The target was a clostridial homolog of stage 0 sporulation protein A, and the sequence used may represent a single domain. The site was a largely helical surface on which exposed leucines lay between basic and polar side chains. All structures and effects on binding were predicted from computer-generated interfaces, not measured.

Target sequence: MENPEQNAPLVLIVEDNPANMRLVCDLLHVHGFRILRAFNALEALKIIRHNPPDLILIDISLKGMDGLSLVKLLKTNPATKNIPIIALTAHAMKQTEEDAYAAGCQGFIVKPINTRSFPSQLREFLSGKHSK

Starting sequence of the 94-residue minibinder: QNPFAAVAELYALVYNEERGESGSDAVLRERLEDAEFIYPMMMALLKKYRAEAKRAEEAGDEERARKVRREIRELRAFIRLMAELMRRLRAALQ

Co-folded model of the target and the binder:
């Protein structure tokens, strides 16, 4: 019998760097999130088809992939367009933030993440309290 | 670079898996279902890009228009690859 009492938010993390992936996964796991991991855009699309998450974190500087193109694809499909998408980036330029929101992201977080506030930031996006 | 670049990798992986052993049909069918999930998203995005290019051209925004036209060319190339992949998968599953 599967674990039926698991009601924790399901978060998909799209990140091609294994160390960065592990850091985010470990942090969110200790804070009560369930995690799906994708190391590229194709893997992310396959995972979303089989197990739609409650929120998606996308590193928009993914190697070999434009994370904003992935966002744009997800926002074209009624089955996925309502899933909140939060952009992660090492680049804090105003144009990068504007591009993320124009693609359909609901949030934008500059790395390195603040380990004390990051889990609560995600819960705010999940609850819909965080302003656009 | 973007999810469209990964389509070429998917094509190569599926081609190699068609030559695989037991479980081949189940794997091929799953790949076909993945492609059938992604393909309409690509077509919808192409429609949005064409509208965006037209608006940029009408506004005289040459930089944006050039950028969007490049995205259209790249997306069309991947749409063709995805359509060919789906055709091959359907043939292999007959």
């Amino acid at each position: 019998m599967e674990n039926p009492e698991q009601n924790a938010p399901l978060v998909l993390i799209v990140e091609d760097n294994p160390a960065n992936m592990r850091l985010v996964c470990d942090l969110l796991h200790v804070h009560g999130f369930r995690i799906l991991r994708a190391f590229n855009a194709l893997e992310a699309l396959k995972i979303i088809r089989h197990n739609p998450p409650d929120l998606i974190l996308i590193d928009i500087s993914l190697k070999g992939m434009d994370g904003l193109s992935l966002v744009k694809l997800l926002k074209t499909n009624p089955a996925t367009k309502n899933i909140p998408i939060i952009a992660l980036t090492a680049h804090a330029m105003k144009q990068t933030e504007e591009d993320a929101y124009a693609a359909g992201c609901q949030g934008f977080i500059v790395k390195p993440i603040n380990t004390r506030s990051f889990p609560s930031q995600l819960r705010e996006f999940l609850s819909g309290k965080h302003s656009k | 670079q973007n999810p469209f670049a990964a389509v070429a990798e998917l094509y190569a992986l599926v081609y190699n898996e068609e030559r695989g052993e037991s479980g081949s049909d189940a794997v091929l069918r799953e790949r076909l279902e993945d492609a059938e999930f992604i393909y309409p998203m690509m077509m919808a995005l192409l429609k949005k890009y064409r509208a965006e290019a037209k608006r940029a051209e009408e506004a005289g925004d040459e930089e944006r228009a050039r950028k969007v036209r490049r995205e259209i060319r790249e997306l069309r190339a991947f749409i063709r690859l995805m359509a060919e992949l789906m055709r091959r998968l359907r043939a292999a599953l007959q």

The starting binder met the target mainly through its second helix, with additional contacts from its first. Acidic binder residues faced target K46, R49 and H50, while nonpolar ones covered target L42, L45 and L73. A script chose the mutations, and each variant was built on and compared with the best design so far, termed the template.

## Variant 1

The binder was changed from E to K at position 33 and M to L at position 41, both in the second helix. E33 had formed a salt bridge with target R49, and M41 had packed against target L45, L73, L74 and N77. With these mutations, binding was expected to fall far below that of the template, which was retained. No reliable pose emerged. Lysine may have been repelled by R49, and leucine may have lacked methionine's reach, but the effects were not separated.

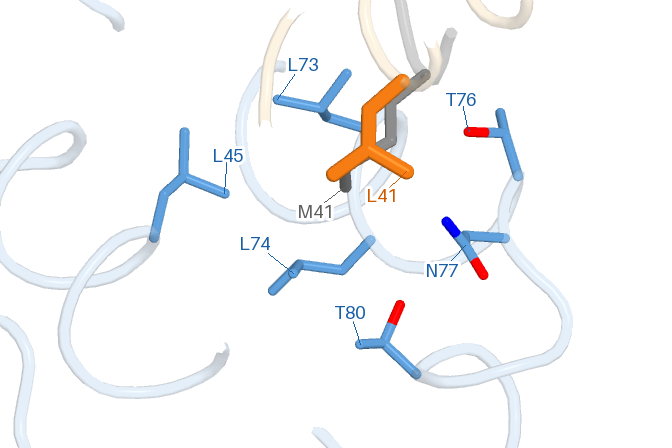
M to L at binder position 41 near target L45, L73, L74 and N77, with the old side chain gray, the new one orange and target residues blue. Only one of the repeated predictions is pictured each time, with dashes for its possible hydrogen bonds; the description keeps to bonds found in a majority of the models.

## Variant 2

This variant combined A to V at position 6 with K to A at position 48. Binder A6, in the first helix, had no stable target contact, and K48, in the second, only grazed target T76. Given both mutations, the binder was predicted to bind much worse, and neither was kept. Its placement was uncertain, and such sparse original contacts did not explain the loss.

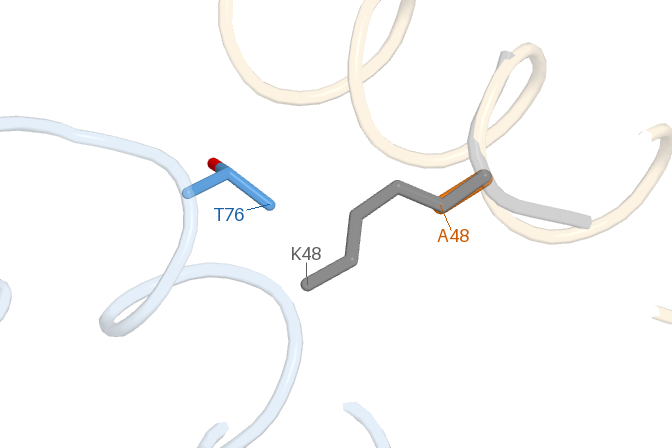
K to A at binder position 48 beside target T76, with the variant overlaid on the template pose.

## Variant 3

The mutation was Q to Y at position 1, in the binder's terminal loop, where glutamine had made no lasting target contact. Introducing tyrosine lowered predicted binding, so the template stood. The variant could not be placed with confidence, and the contacts offered no explanation.

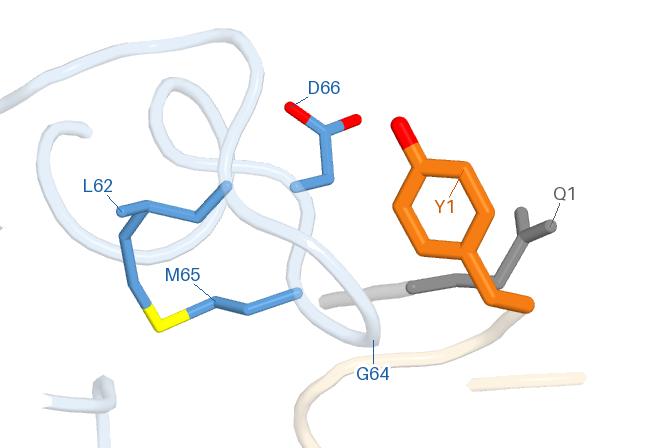
Q to Y at binder position 1, overlaid on the template pose near target L62, G64, M65 and D66.

## Variant 4

The second helix received E to K at position 30 and Y to K at position 49. Binder E30 had packed against and hydrogen-bonded to target H50, while Y49 had rested on target K72. Modelled affinity fell sharply, and the pair was discarded. No dependable pose was found. Both mutations added positive charge opposite basic parts of the target, making repulsion a plausible cause.

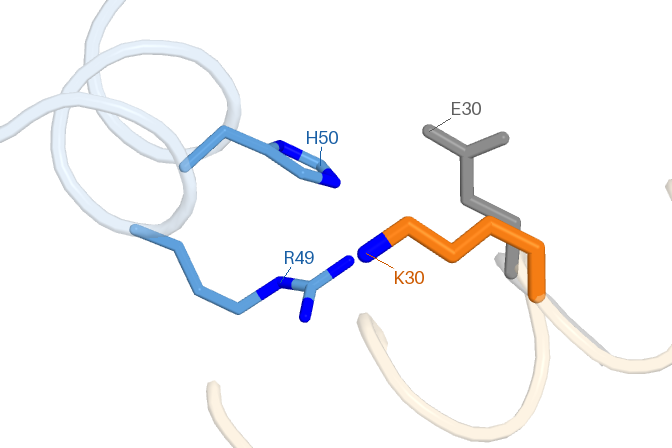
E to K at binder position 30 near target R49 and H50, overlaid on the template pose.

## Variant 5

The mutation was M to W at position 42, a second-helix residue that had only brushed target L73. Relative to the template, the variant was predicted to bind far worse and was dropped. Its binding geometry was unresolved. The rigid indole may have fitted poorly where flexible methionine had sat, either against the target or within the binder.

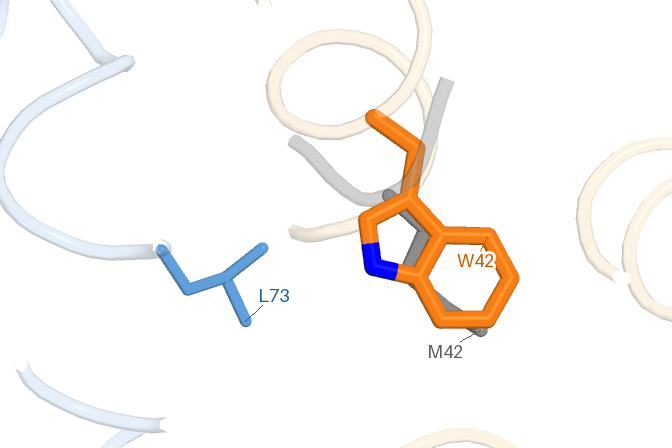
M to W at binder position 42 beside target L73.

## Variant 6

Here D to T at position 34 accompanied M to Q at position 42. Binder D34 had packed against target K46 and formed a salt bridge with R49, whereas M42 had marginal contact with target L73. Expected binding decreased greatly, leaving the template in place. No credible pose was obtained. Threonine could not supply the salt bridge, and glutamine made a nonpolar position polar, so either might have contributed.

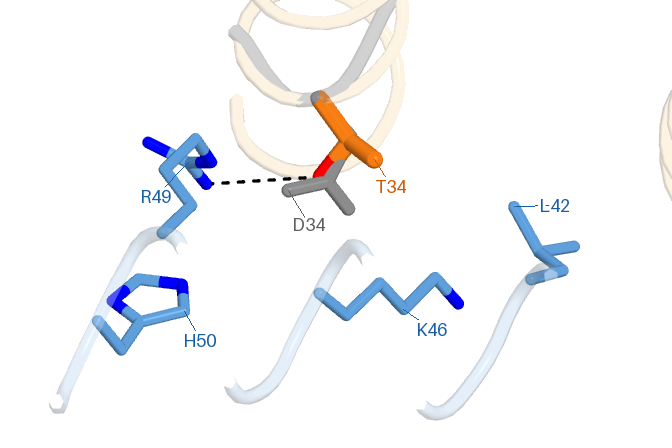
D to T at binder position 34 among target L42, K46, R49 and H50.

## Variant 7

The mutations were F to L at position 4 and I to Q at position 38. Binder F4, in the first helix, had lain against target S69 and L73, and I38, in the second, against target L45. A binder carrying both was predicted to bind less well and was not adopted. Its pose was uncertain. A smaller side chain at one position and a polar one at the other probably covered the target leucines less effectively.

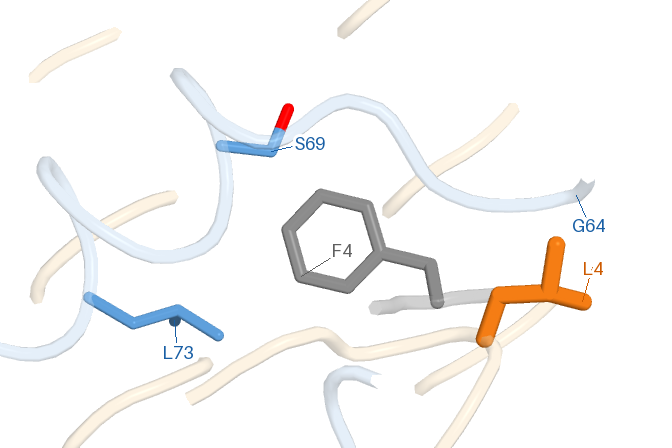
F to L at binder position 4 near target G64, S69 and L73, overlaid on the template pose.

## Variant 8

The second helix was altered by F to K at position 37 and M to W at position 41. Binder F37 had packed against target R49, and M41 against target L45, L73, L74 and N77. Introducing the pair lowered predicted binding severely, and it was set aside. The complex was not reliably modelled. Lysine may have been repelled by R49, while tryptophan, like leucine earlier, may have been unable to reproduce methionine's flexible fit.

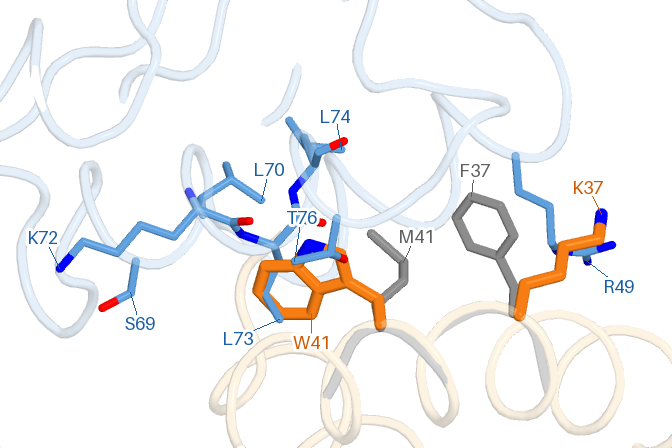
F to K at binder position 37 and M to W at position 41, overlaid on the template pose near target R49, L73, L74 and T76.

## Variant 9

This variant paired I to K at position 38 with E to M at position 71. Binder I38 had contacted target L45, and E71, in the third helix, had only skimmed target K72. Computed affinity fell steeply, and the template was kept. No trustworthy pose resulted. Lysine, like glutamine earlier, probably suited the nonpolar L45 poorly, although neither substitution was tested alone.

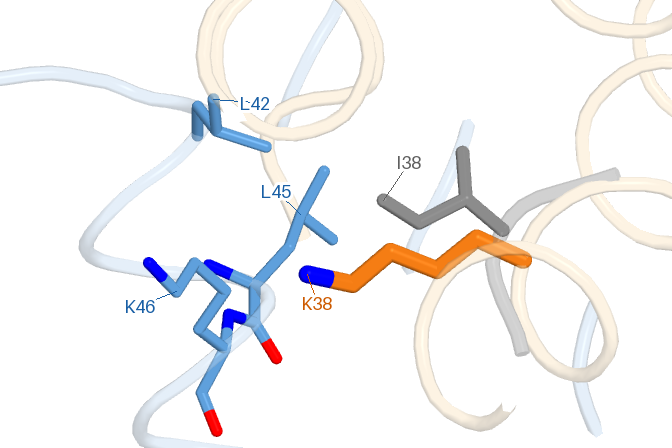
I to K at binder position 38 near target L42, L45 and K46, overlaid on the template pose.

## Variant 10

The mutations were L to G at position 45 and K to V at position 48. Binder L45 had packed against target K72, L73 and T76, while K48 had only just reached T76. Compared with the template, the variant was expected to bind much worse and was rejected. It had no well-defined pose. Glycine removed a packing side chain and may have loosened the helix, though K48 had also been replaced in an earlier large loss.

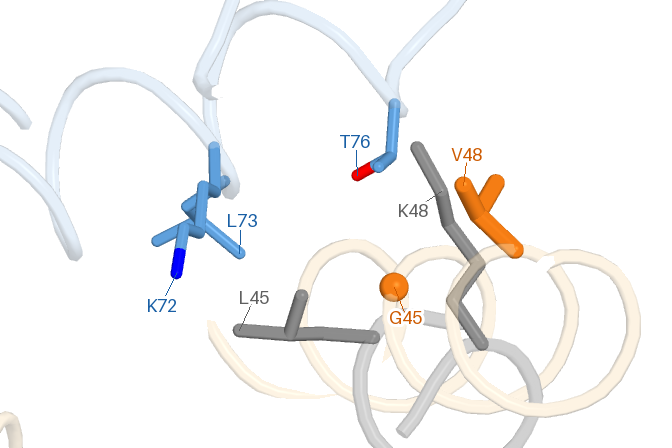
L to G at binder position 45 and K to V at position 48, opposite target K72, L73 and T76.

## Variant 11

The binder received R to Q at position 31 and L to Y at position 45. R31, in the second helix, had sat near the like-charged target K46, and binder L45 had contacted target K72, L73 and T76. Binding was expected to decrease markedly, so the template remained. The pose was again unreliable. Removing a repulsion should in principle help, making tyrosine's bulk the likelier cause. With the glycine result, this suggested a preference for an intermediate size at position 45.

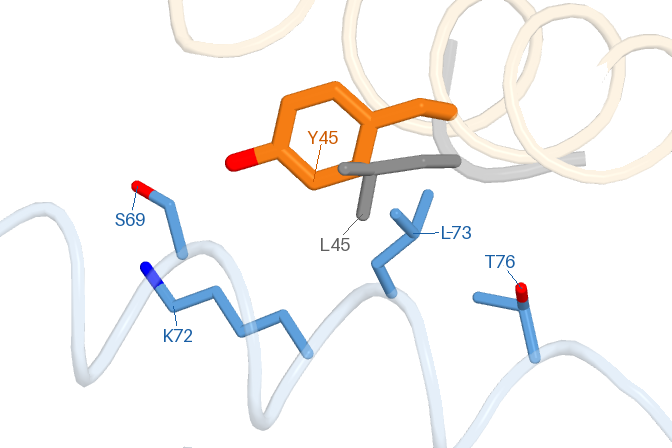
L to Y at binder position 45 near target S69, K72, L73 and T76.

## Variant 12

The mutation was E to G at position 33, where the binder's glutamate had formed a salt bridge with target R49. Given glycine, the binder was predicted to bind better, and this variant became the template.

G33 scarcely contacted R49, but binder E30 gained a salt bridge and a backbone hydrogen bond to that arginine. Binder A6 also began packing against target L42, while M41 lost contact with target L74. Removing the side chain may have let R49 settle against E30 without introducing the repulsion expected from lysine in variant 1.

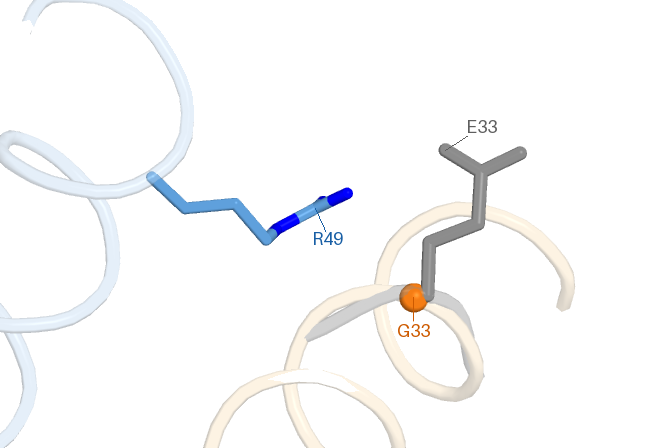
E to G at binder position 33 beside target R49.

## Variant 13

The mutation was A to G at position 44, a second-helix residue that had packed against target T76. Introducing glycine lowered predicted binding, and alanine was retained. G44 kept only faint contact with T76, although binder M41 gained a backbone hydrogen bond to it. That bond apparently did not offset the lost methyl packing or glycine's lower helix propensity.

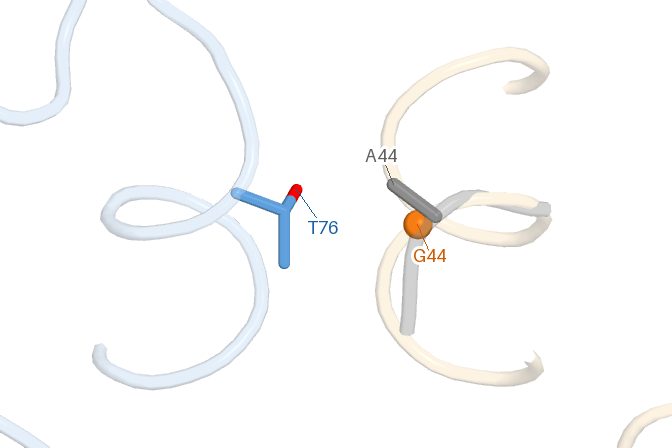
A to G at binder position 44 beside target T76.

## Variant 14

The first helix received P to M at position 3 and L to Q at position 13. Binder P3 had rested against target S69, and L13 had no persistent target contact. Modelled affinity rose, and both mutations entered the template.

M3 packed against target A41, L45 and L73 and made a backbone hydrogen bond to target D66, while Q13 lightly touched target K46. Methionine's longer reach into the nonpolar patch was a plausible cause, but its contribution was not isolated.

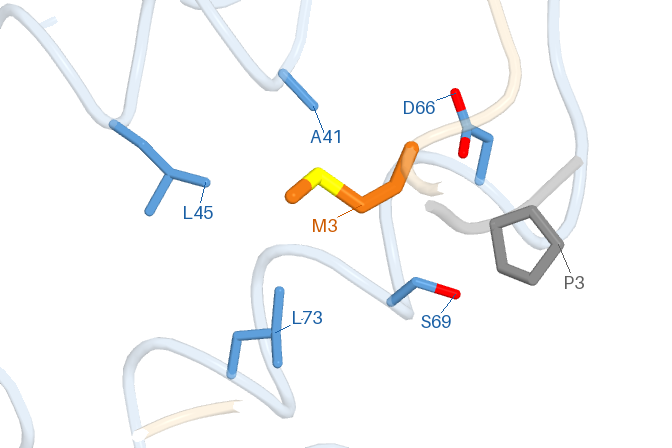
P to M at binder position 3 near target A41, L45, D66, S69 and L73, with the previous binder overlaid on the new pose.

## Variant 15

This variant combined A to L at position 6 with S to I at position 22. Binder A6 had packed against target L42 in the template, whereas S22, in a loop, had no steady contact. Relative to the template, predicted binding improved, and both mutations were carried forward.

L6 contacted target L42, L45 and M65, and binder E9 gained packing against L42. I22 made no stable target contact. Leucine may have filled nonpolar space beyond alanine's reach, although it was not tested alone. Valine in variant 2 had been shorter, less suited to a helix and paired with a different mutation.

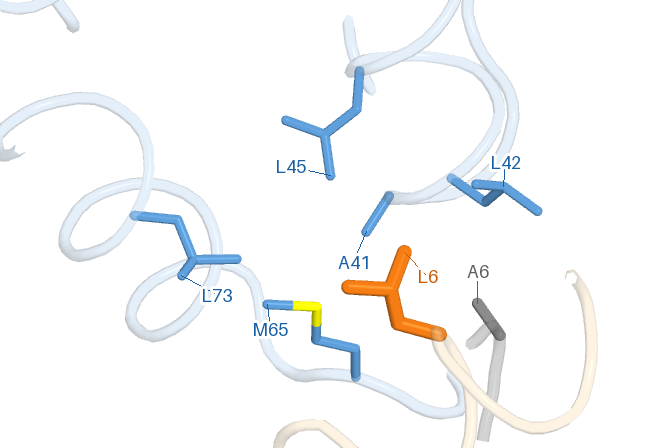
A to L at binder position 6 among target A41, L42, L45, M65 and L73.

## Variant 16

The mutations were E to L at position 9 and F to I at position 37. Binder E9 had packed against target L42, and F37 against target L45, I48 and R49. With both changes, binding was expected to decrease greatly, and neither was kept. No convincing pose emerged. Isoleucine, like lysine earlier, lacked the flat ring that may have suited R49 and its nonpolar neighbors, but an effect at position 9 could not be excluded.

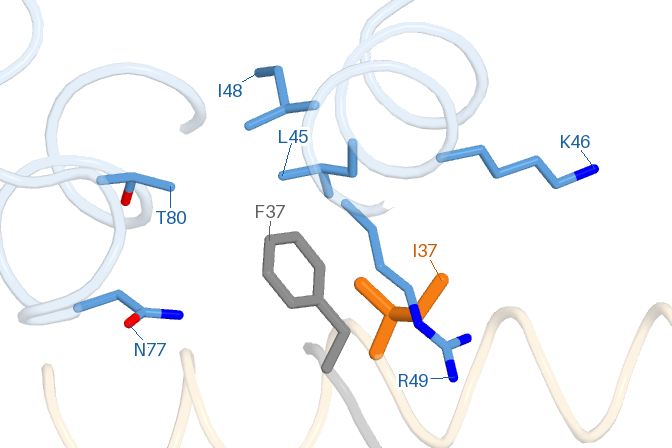
F to I at binder position 37 near target L45, K46, I48 and R49.

## Variant 17

The binder received N to P at position 2 and A to G at position 44. N2, in the terminal loop, had brushed target M65 and S69, while A44 had packed against target T76. The variant was predicted to bind about as well as the template, which was retained. P2 packed against target M65, D66 and S69, and G44 again had little contact with T76. Because glycine alone had been unfavorable in an earlier template, proline may have offset its cost.

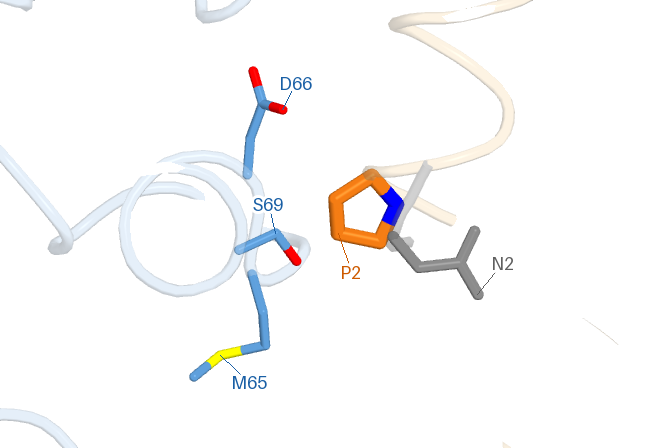
N to P at binder position 2 near target M65, D66 and S69.

## Final design and target preferences

Variant 15 was the best design overall, with a confidently modelled interface and predicted binding far above that of the starting binder. It carried P to M at position 3, A to L at position 6, L to Q at position 13, S to I at position 22 and E to G at position 33.

Final sequence: QNMFALVAELYAQVYNEERGEIGSDAVLRERLGDAEFIYPMMMALLKKYRAEAKRAEEAGDEERARKVRREIRELRAFIRLMAELMRRLRAALQ

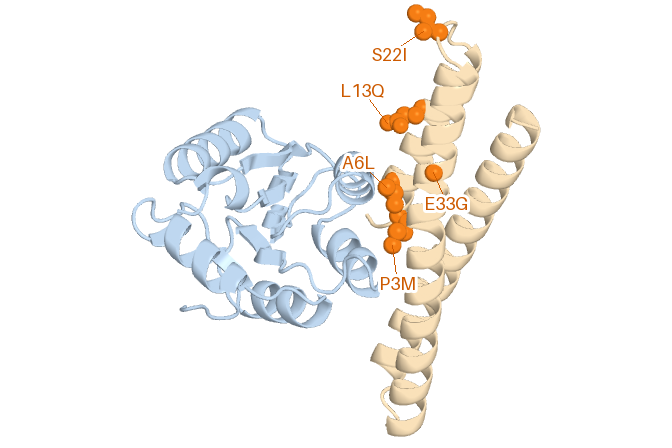
The final complex, with the target pale blue, the binder pale orange and side chains differing from the start shown as orange spheres.

The predictions favored nonpolar coverage of the target's leucines by two binder helices. In the final model, binder M3 contacted target L73, L6 covered L42, L45 and M65, and E9 and L10 lay against L42. From the second helix, binder F37, I38 and M41 converged on target L45, while binder A44 and L45 met target T76. The favored side chains were long and nonpolar at positions 3 and 6, aromatic at 37, aliphatic at 38 and 45, flexible methionine at 41 and 42, and alanine at 44.

At the basic edge, the predictions favored acidic residues at binder positions 30 and 34, both paired with target R49, and glycine at 33. Binder E30 also hydrogen-bonded to target H50, and Q13 to target K46. The models argued against added positive charge near this edge, polar residues at 38, large aromatics at 41, 42 or 45, and glycine at 44 or 45. Most of these preferences came from paired mutations and were therefore less certain for individual positions.